User: Here is the target, a bacterial four helix bundle protein: MFKFENLKVYQKALVFADIVYRITNSWPKQEIYGLTNQFRRAAISIALNIAEGSSRTNKDFSHFLSLARGSCFECVAILMIAKNQKLITNNQYLDIYGKCLEMSKMLSSLRTKINGN

And the starting binder, a nanobody: QVQLQESGGGLVQAGGSLRLSCAASGTIRDIARAGWYRQAPGKEREFVATIRGDDRINYADSVKGRFTISRDNAKNTVYLQMNSLKPEDTAVYYCAVLLYNGGFKTYWGQGTQVTVSS

Here is the predicted structure of the unmutated complex.
């Protein structure tokens, strides 16, 4: 087991990706190659960037944590599009938005810790 | 339920080549990430190469230009072409795959020995 597997934010990112996969499973099939695919890829990229960065120097890890945080922002943008297209309810929007915000804050905090500040 | 089978390891002279394969069996929907990692005796397991579902590839600095990761989506198989092998490449090589199968889980192979002689 790699050390990054024990990071709380990595574990939350995997759970988040699972939530996105489950929610988008009910979306119209014409979205499969568009918004569904984009959302799923953005969601899993949070976890993947954490994992990739953890195998590198602290400077590189800090960079990959910034990329992971960027993936959280991408998820929010896609979430807003999905809400406007009525693919999700307002309650789903607020719940998923909150999870993205939480992970973004955790990634910023971890990045600060890695940089030795 | 998902099992990974590595193959292609062995003994090779320095400067030689090997190709490792990692085939996934069982029920698989999507590969999110696949990769190769290695562990030399007395050392920690280290990253070698990864390929993501969107085909983004990353290599350890020590293998760049010598190793090539690829995959065959139809066969759920990941490959590592290892060229210009050096004695310091000697290790057990592990395949790891992140899959969605009712949830995201990382699966590890049992490892395959690569030995590079002078």

Where do they meet?

Advisor: Mostly on the target's helices, from L14 to N25 and R41 to E52, with F2 and S55 in loops. Nanobody numbering here is sequential. Every structure and binding verdict is a prediction from modelling, not a measurement.

User: Binder F104, in CDR3, rests against target A17, D18, Y21 and I44. True or false: with F104M, the binder no longer binds as well.

Advisor: True, predicted binding is far weaker. The mutant has no reliable placement on the target, suggesting that a flexible methionine cannot replace the broad ring. The starting design remains the parent, the best so far.

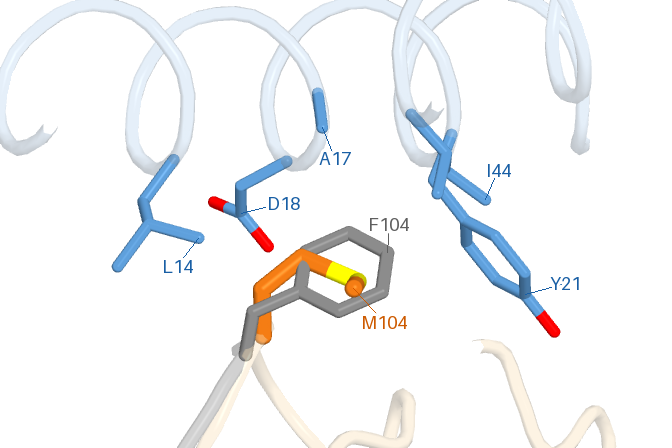
F104M beside target L14, A17, D18, Y21 and I44, with the old side chain gray, the new one orange and target residues blue. Throughout, dashed lines are the polar contacts of just the one model drawn; the text follows the consensus of the predictions, so the two can differ.

User: Binder D30, in CDR1, grazes target Y21, while L99, in CDR3, has no lasting contact. Do D30E and L99I together improve affinity?

Advisor: Yes, predicted affinity improves, and both enter the parent. E30 lies against target Y21 and hydrogen bonds to it, while I99 stays unengaged. Glutamate's longer reach is a plausible cause, but neither edit is tested alone.

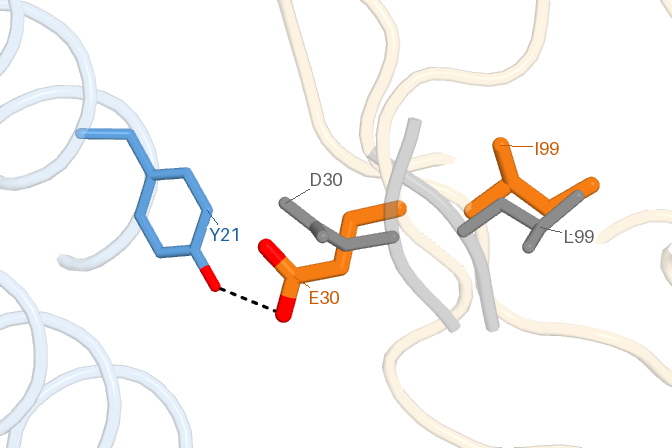
D30E and L99I, with target Y21.

User: Binder R52, in CDR2, hydrogen bonds to target S45 and N49, leans on L48 and forms a salt bridge with E52. What happens with R52L?

Advisor: Modelled binding decreases, so the parent stands. Leucine keeps only the contact with target L48, and losing the polar links probably accounts for the drop.

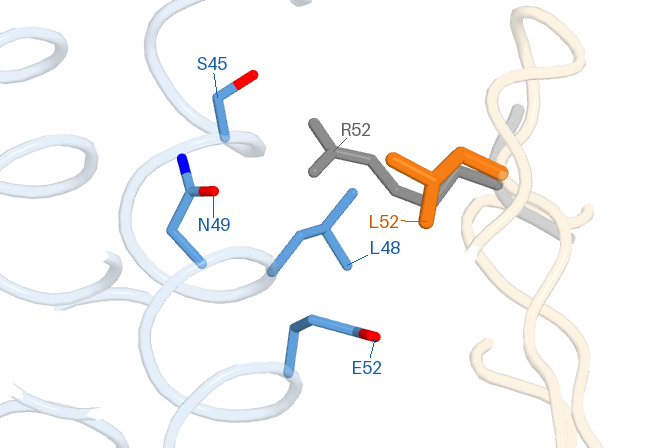
R52L beside target S45, L48, N49 and E52.

User: Binder R33, in CDR1, sits against target L48. True or false: the R33L mutant binds less well than the parent.

Advisor: False, it is predicted to bind better and becomes the parent. Leucine touches the same residue, so contacts alone do not explain the gain. A nonpolar side chain may simply suit that hydrophobic neighbour better.

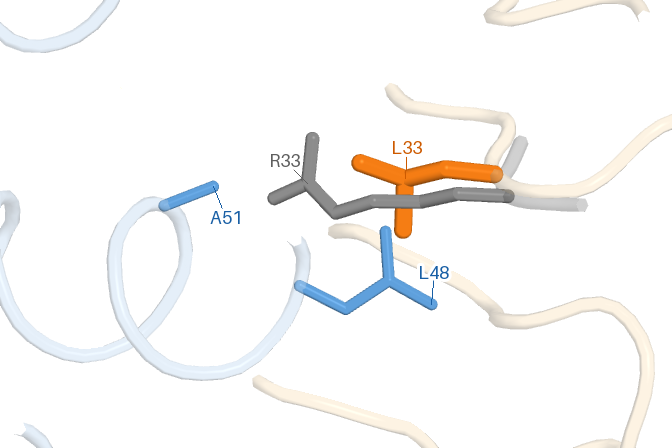
R33L beside target L48 and A51.

User: Binder Y100, in CDR3, contacts target D18 and Y21, hydrogen bonding to D18. Can you tell me whether Y100L improves affinity?

Advisor: No, computed affinity drops sharply, and tyrosine stays. Leucine retains target Y21 but loses D18. Elsewhere, binder T50 and R52 gain contacts while F47, N58 and F104 lose some. Tyrosine probably suits this spot by offering both a ring and a hydroxyl.

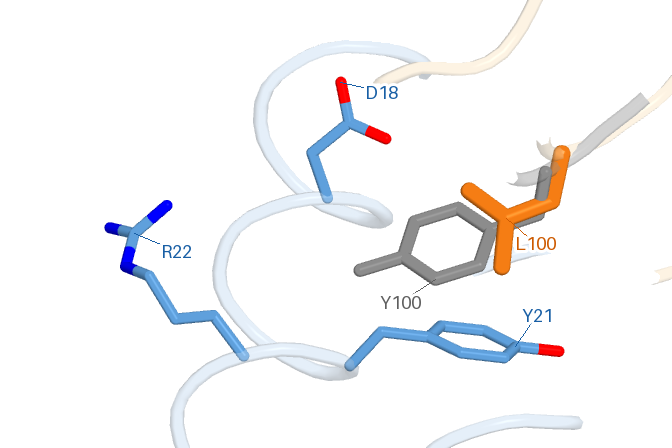
Y100L beside target D18, Y21 and R22.

User: Binder G102, in CDR3, makes a backbone hydrogen bond to target R22. If I introduce G102W, what happens to binding?

Advisor: Predicted binding increases greatly, giving a new parent. Tryptophan keeps that bond and lies against target R22, while the backbone of binder G103 gains a hydrogen bond to target D18. Aromatic rings pair well with arginine, which may explain the benefit.

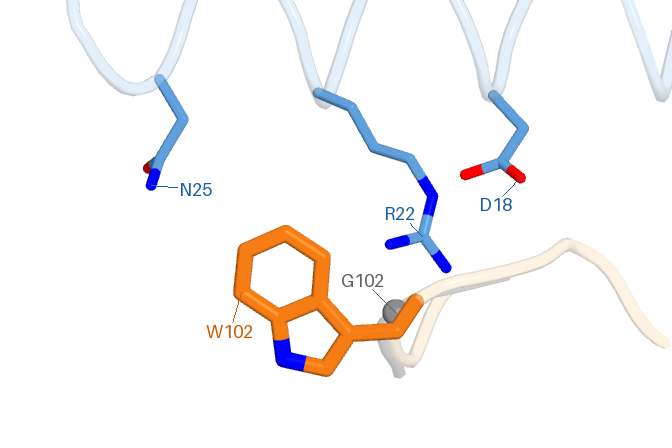
G102W beside target D18, R22 and N25.

User: G103K replaces that glycine, whose backbone bonds to target D18. True or false: this mutant falls short of the parent.

Advisor: True, it is expected to bind less well and is set aside. Lysine touches target D18, but the backbone bond shifts to binder F104. Binder Y100 loses its hold on D18, and W102 its packing against target R22. Adding a side chain seems to rearrange the loop, outweighing any charge attraction.

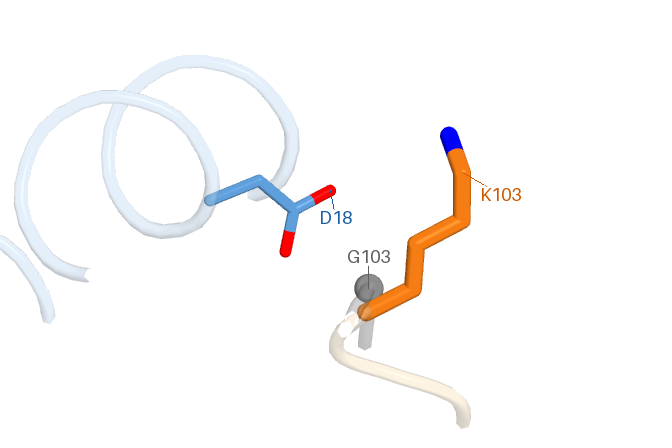
G103K beside target D18.

User: Binder R56, in CDR2, only brushes target N49 and F64. Does R56G improve affinity?

Advisor: No, predicted affinity falls steeply, so arginine stays. Glycine makes no persistent contact. Such faint lost contacts hardly explain the result, though glycine might loosen the loop.

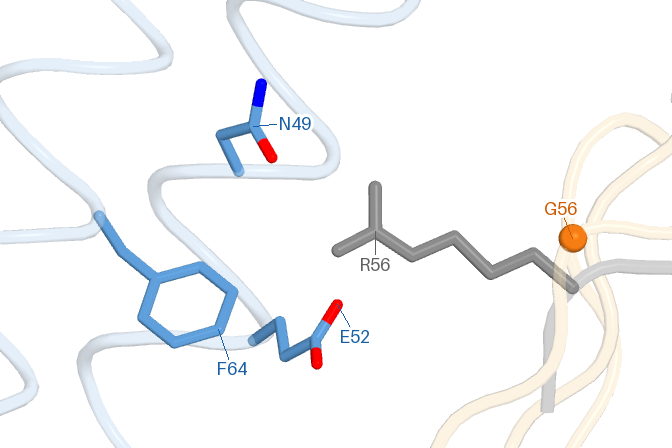
R56G beside target N49, E52 and F64.

User: Binder T106, in CDR3, just reaches target E5. What happens to binding with T106S?

Advisor: Modelled binding stays about level, and the parent is unchanged. Serine grazes the same residue, suggesting that threonine's methyl group contributes little.

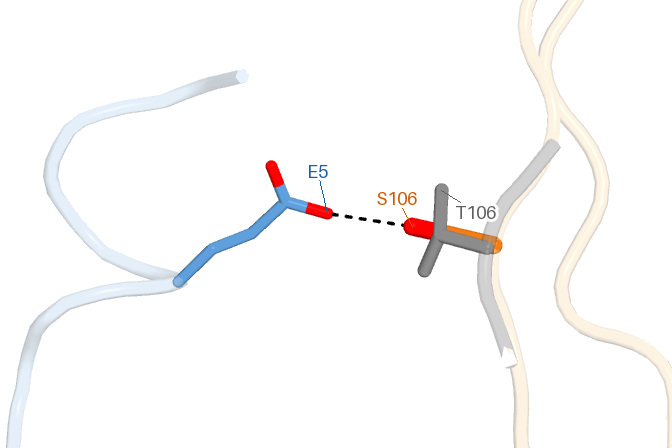
T106S beside target E5.

User: Binder E30 rests on target Y21 and hydrogen bonds to it. True or false: E30N weakens binding.

Advisor: True, predicted binding is weaker, and glutamate is kept. Asparagine only skims target Y21, as the original aspartate does. Both are shorter than glutamate, which supports the idea that reach matters.

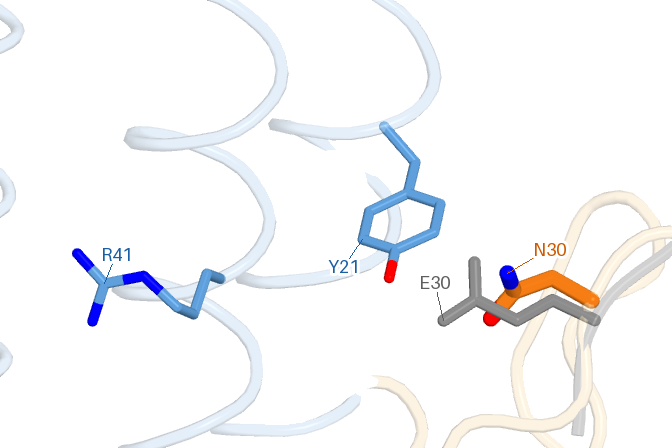
E30N beside target Y21 and R41.

User: Back to binder T106 and its faint contact with target E5. Would T106M improve affinity?

Advisor: Yes, computed affinity improves, and this mutant becomes the parent. Methionine settles against target F4 and E5, probably reaching surface that threonine and serine cannot cover. Binder L33 and F47 also gain contact with target E52, and binder Y37 hydrogen bonds to the backbone of target A51, although binder N58 loses its bond to target R56.

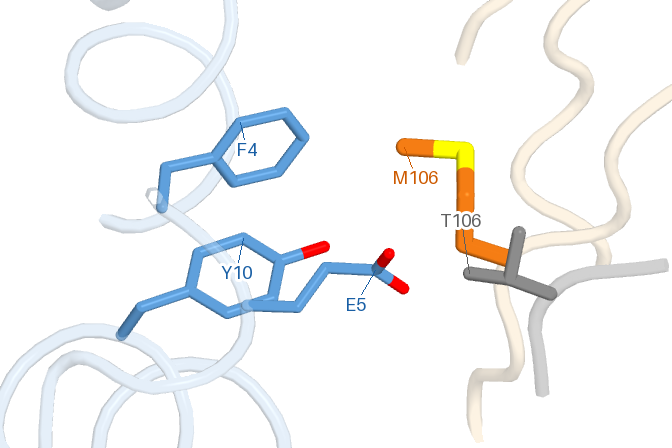
T106M beside target F4, E5 and Y10.

User: Binder D54, in CDR2, lies against target R41. I'm planning D54Y. What happens to binding?

Advisor: It is predicted to decrease greatly, so aspartate remains. Tyrosine finds no stable partner. Binder L98 gains contact with target I44, but binder L33, Y37 and N58 each lose an interaction. A small acidic residue likely fits beside the target's arginine better than a bulky ring.

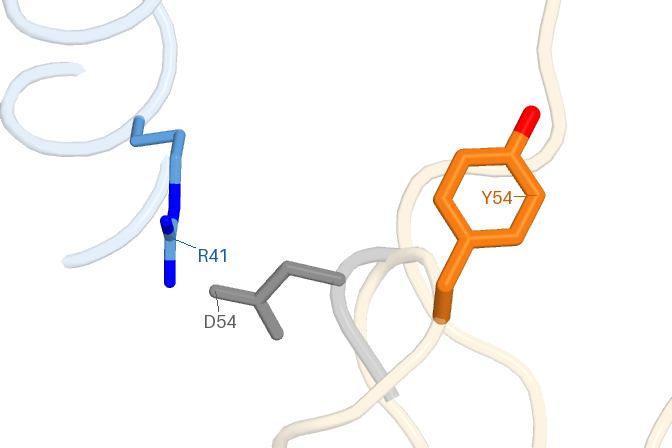
D54Y beside target R41.

User: Binder R52 still engages target S45, L48, N49 and E52. True or false: with R52Y, binding no longer matches the parent's.

Advisor: True, modelled binding is far weaker, and the edit is dropped. No dependable bound arrangement emerges. Tyrosine presumably cannot reproduce arginine's combination of positive charge and multiple hydrogen bonds.

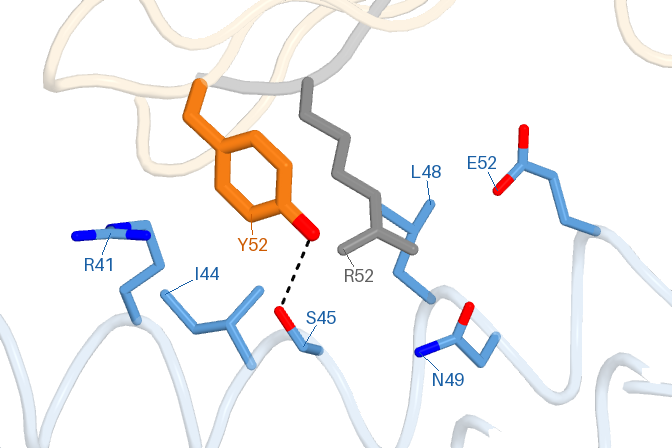
R52Y beside target R41, I44, S45, L48, N49 and E52.

User: In the binder's CDR1, E30 bonds to target Y21, and A32 lightly touches target I44 and L48. Do E30A and A32Y together improve affinity?

Advisor: No, predicted affinity drops a long way, and neither is kept. A30 loses target Y21, while Y32 takes over both the packing and the hydrogen bond. Binder L33 and F47 lose target E52, and binder Y37 loses target A51. The ring may displace the binder, but the two edits' effects cannot be separated.

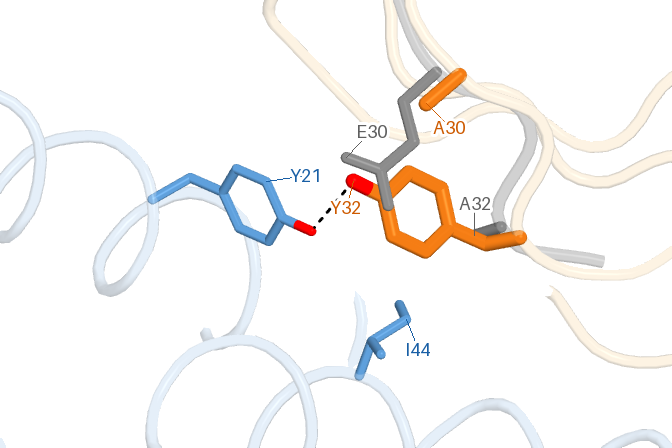
E30A and A32Y beside target Y21 and I44.

User: Binder T50, in CDR2, touches target E52 and hydrogen bonds to it. What does T50H do to binding?

Advisor: Computed binding decreases sharply, leaving the parent as it is. Histidine holds no steady contact, and binder L33 and N58 lose packing. Binder D61 is no longer near the like charge of target D60, but that does not compensate. The ring is probably too large here.

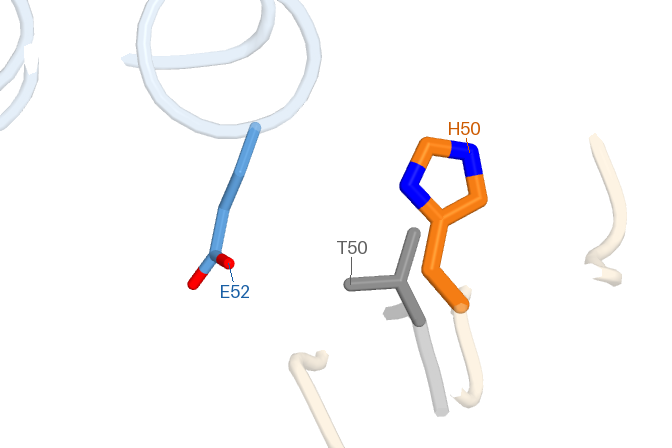
T50H beside target E52.

User: Consider R52L on the current parent, where the arginine meets target S45, L48, N49 and E52. True or false: the mutant binds less well.

Advisor: True, predicted binding is much weaker, so arginine is retained. This time the binder cannot be placed with confidence. The intervening edits apparently do not make the polar network dispensable.

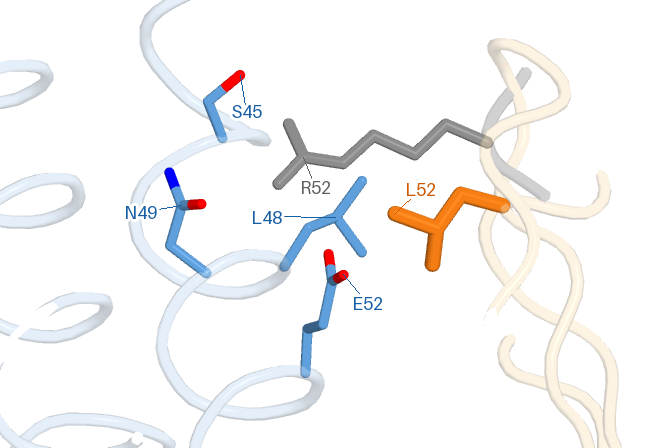
R52L beside target S45, L48, N49 and E52.

User: Binder T50 still sits against target E52 with its hydrogen bond. Can you tell me whether T50Y improves affinity?

Advisor: No, expected affinity drops heavily, and threonine stays. Tyrosine preserves both interactions, and binder R56 gains contact with target R41. However, binder R52 loses its bond to target N49 and its salt bridge to target E52, which binder L33 also stops touching. As with histidine, bulk seems to disturb the neighbours.

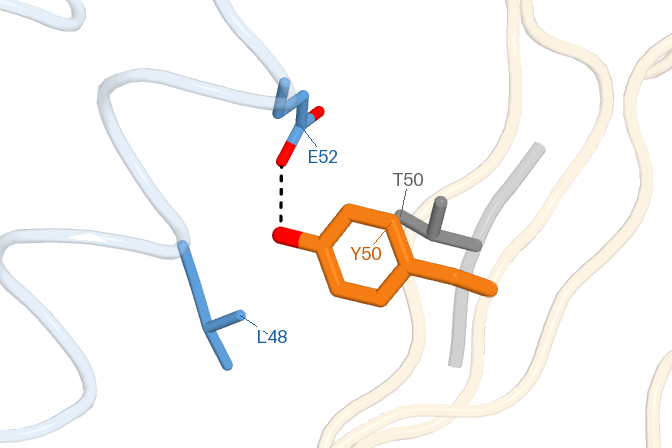
T50Y beside target L48 and E52.

User: Which design is best overall?

Advisor: The one carrying D30E, R33L, L99I, G102W and T106M. It has a confidently modelled interface and is predicted to bind far better than the start.

Its sequence is: QVQLQESGGGLVQAGGSLRLSCAASGTIREIALAGWYRQAPGKEREFVATIRGDDRINYADSVKGRFTISRDNAKNTVYLQMNSLKPEDTAVYYCAVLIYNWGFKMYWGQGTQVTVSS

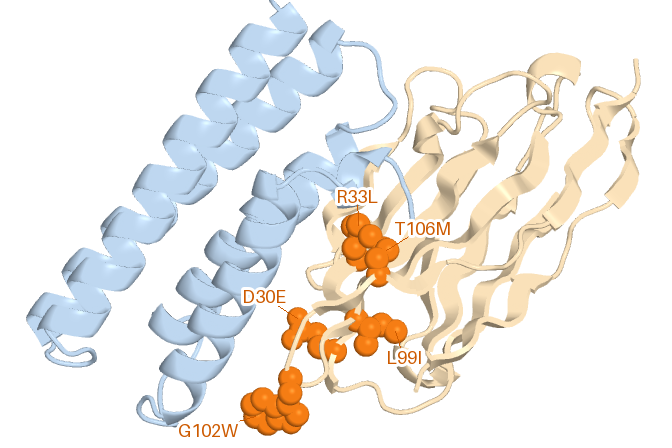
The whole final complex, with the target pale blue, the binder pale orange and side chains that differ from the start as orange spheres.

User: What does this target want from a binder?

Advisor: The predictions favor aromatic residues in CDR3: F104 on the patch around target A17 and I44, Y100 at target D18 and Y21, and W102 against target R22. They also favor nonpolar side chains at binder 33 and 106, against target L48 and F4 respectively, and a glutamate at binder 30, long enough to reach target Y21.

In CDR2, the preference is polar: R52 linking target S45, N49 and E52, a small T50 beside target E52, and D54 next to target R41. Binder framework residues Y37, R45 and W108 cover target F2, though no edit tests them.

The predictions argue against rings at binder 50, 52 and 54, leucine at 52 or 100, methionine at 104, glycine at 56, lysine at 103, and E30A paired with A32Y. A new contact appears most useful when the surrounding network survives it.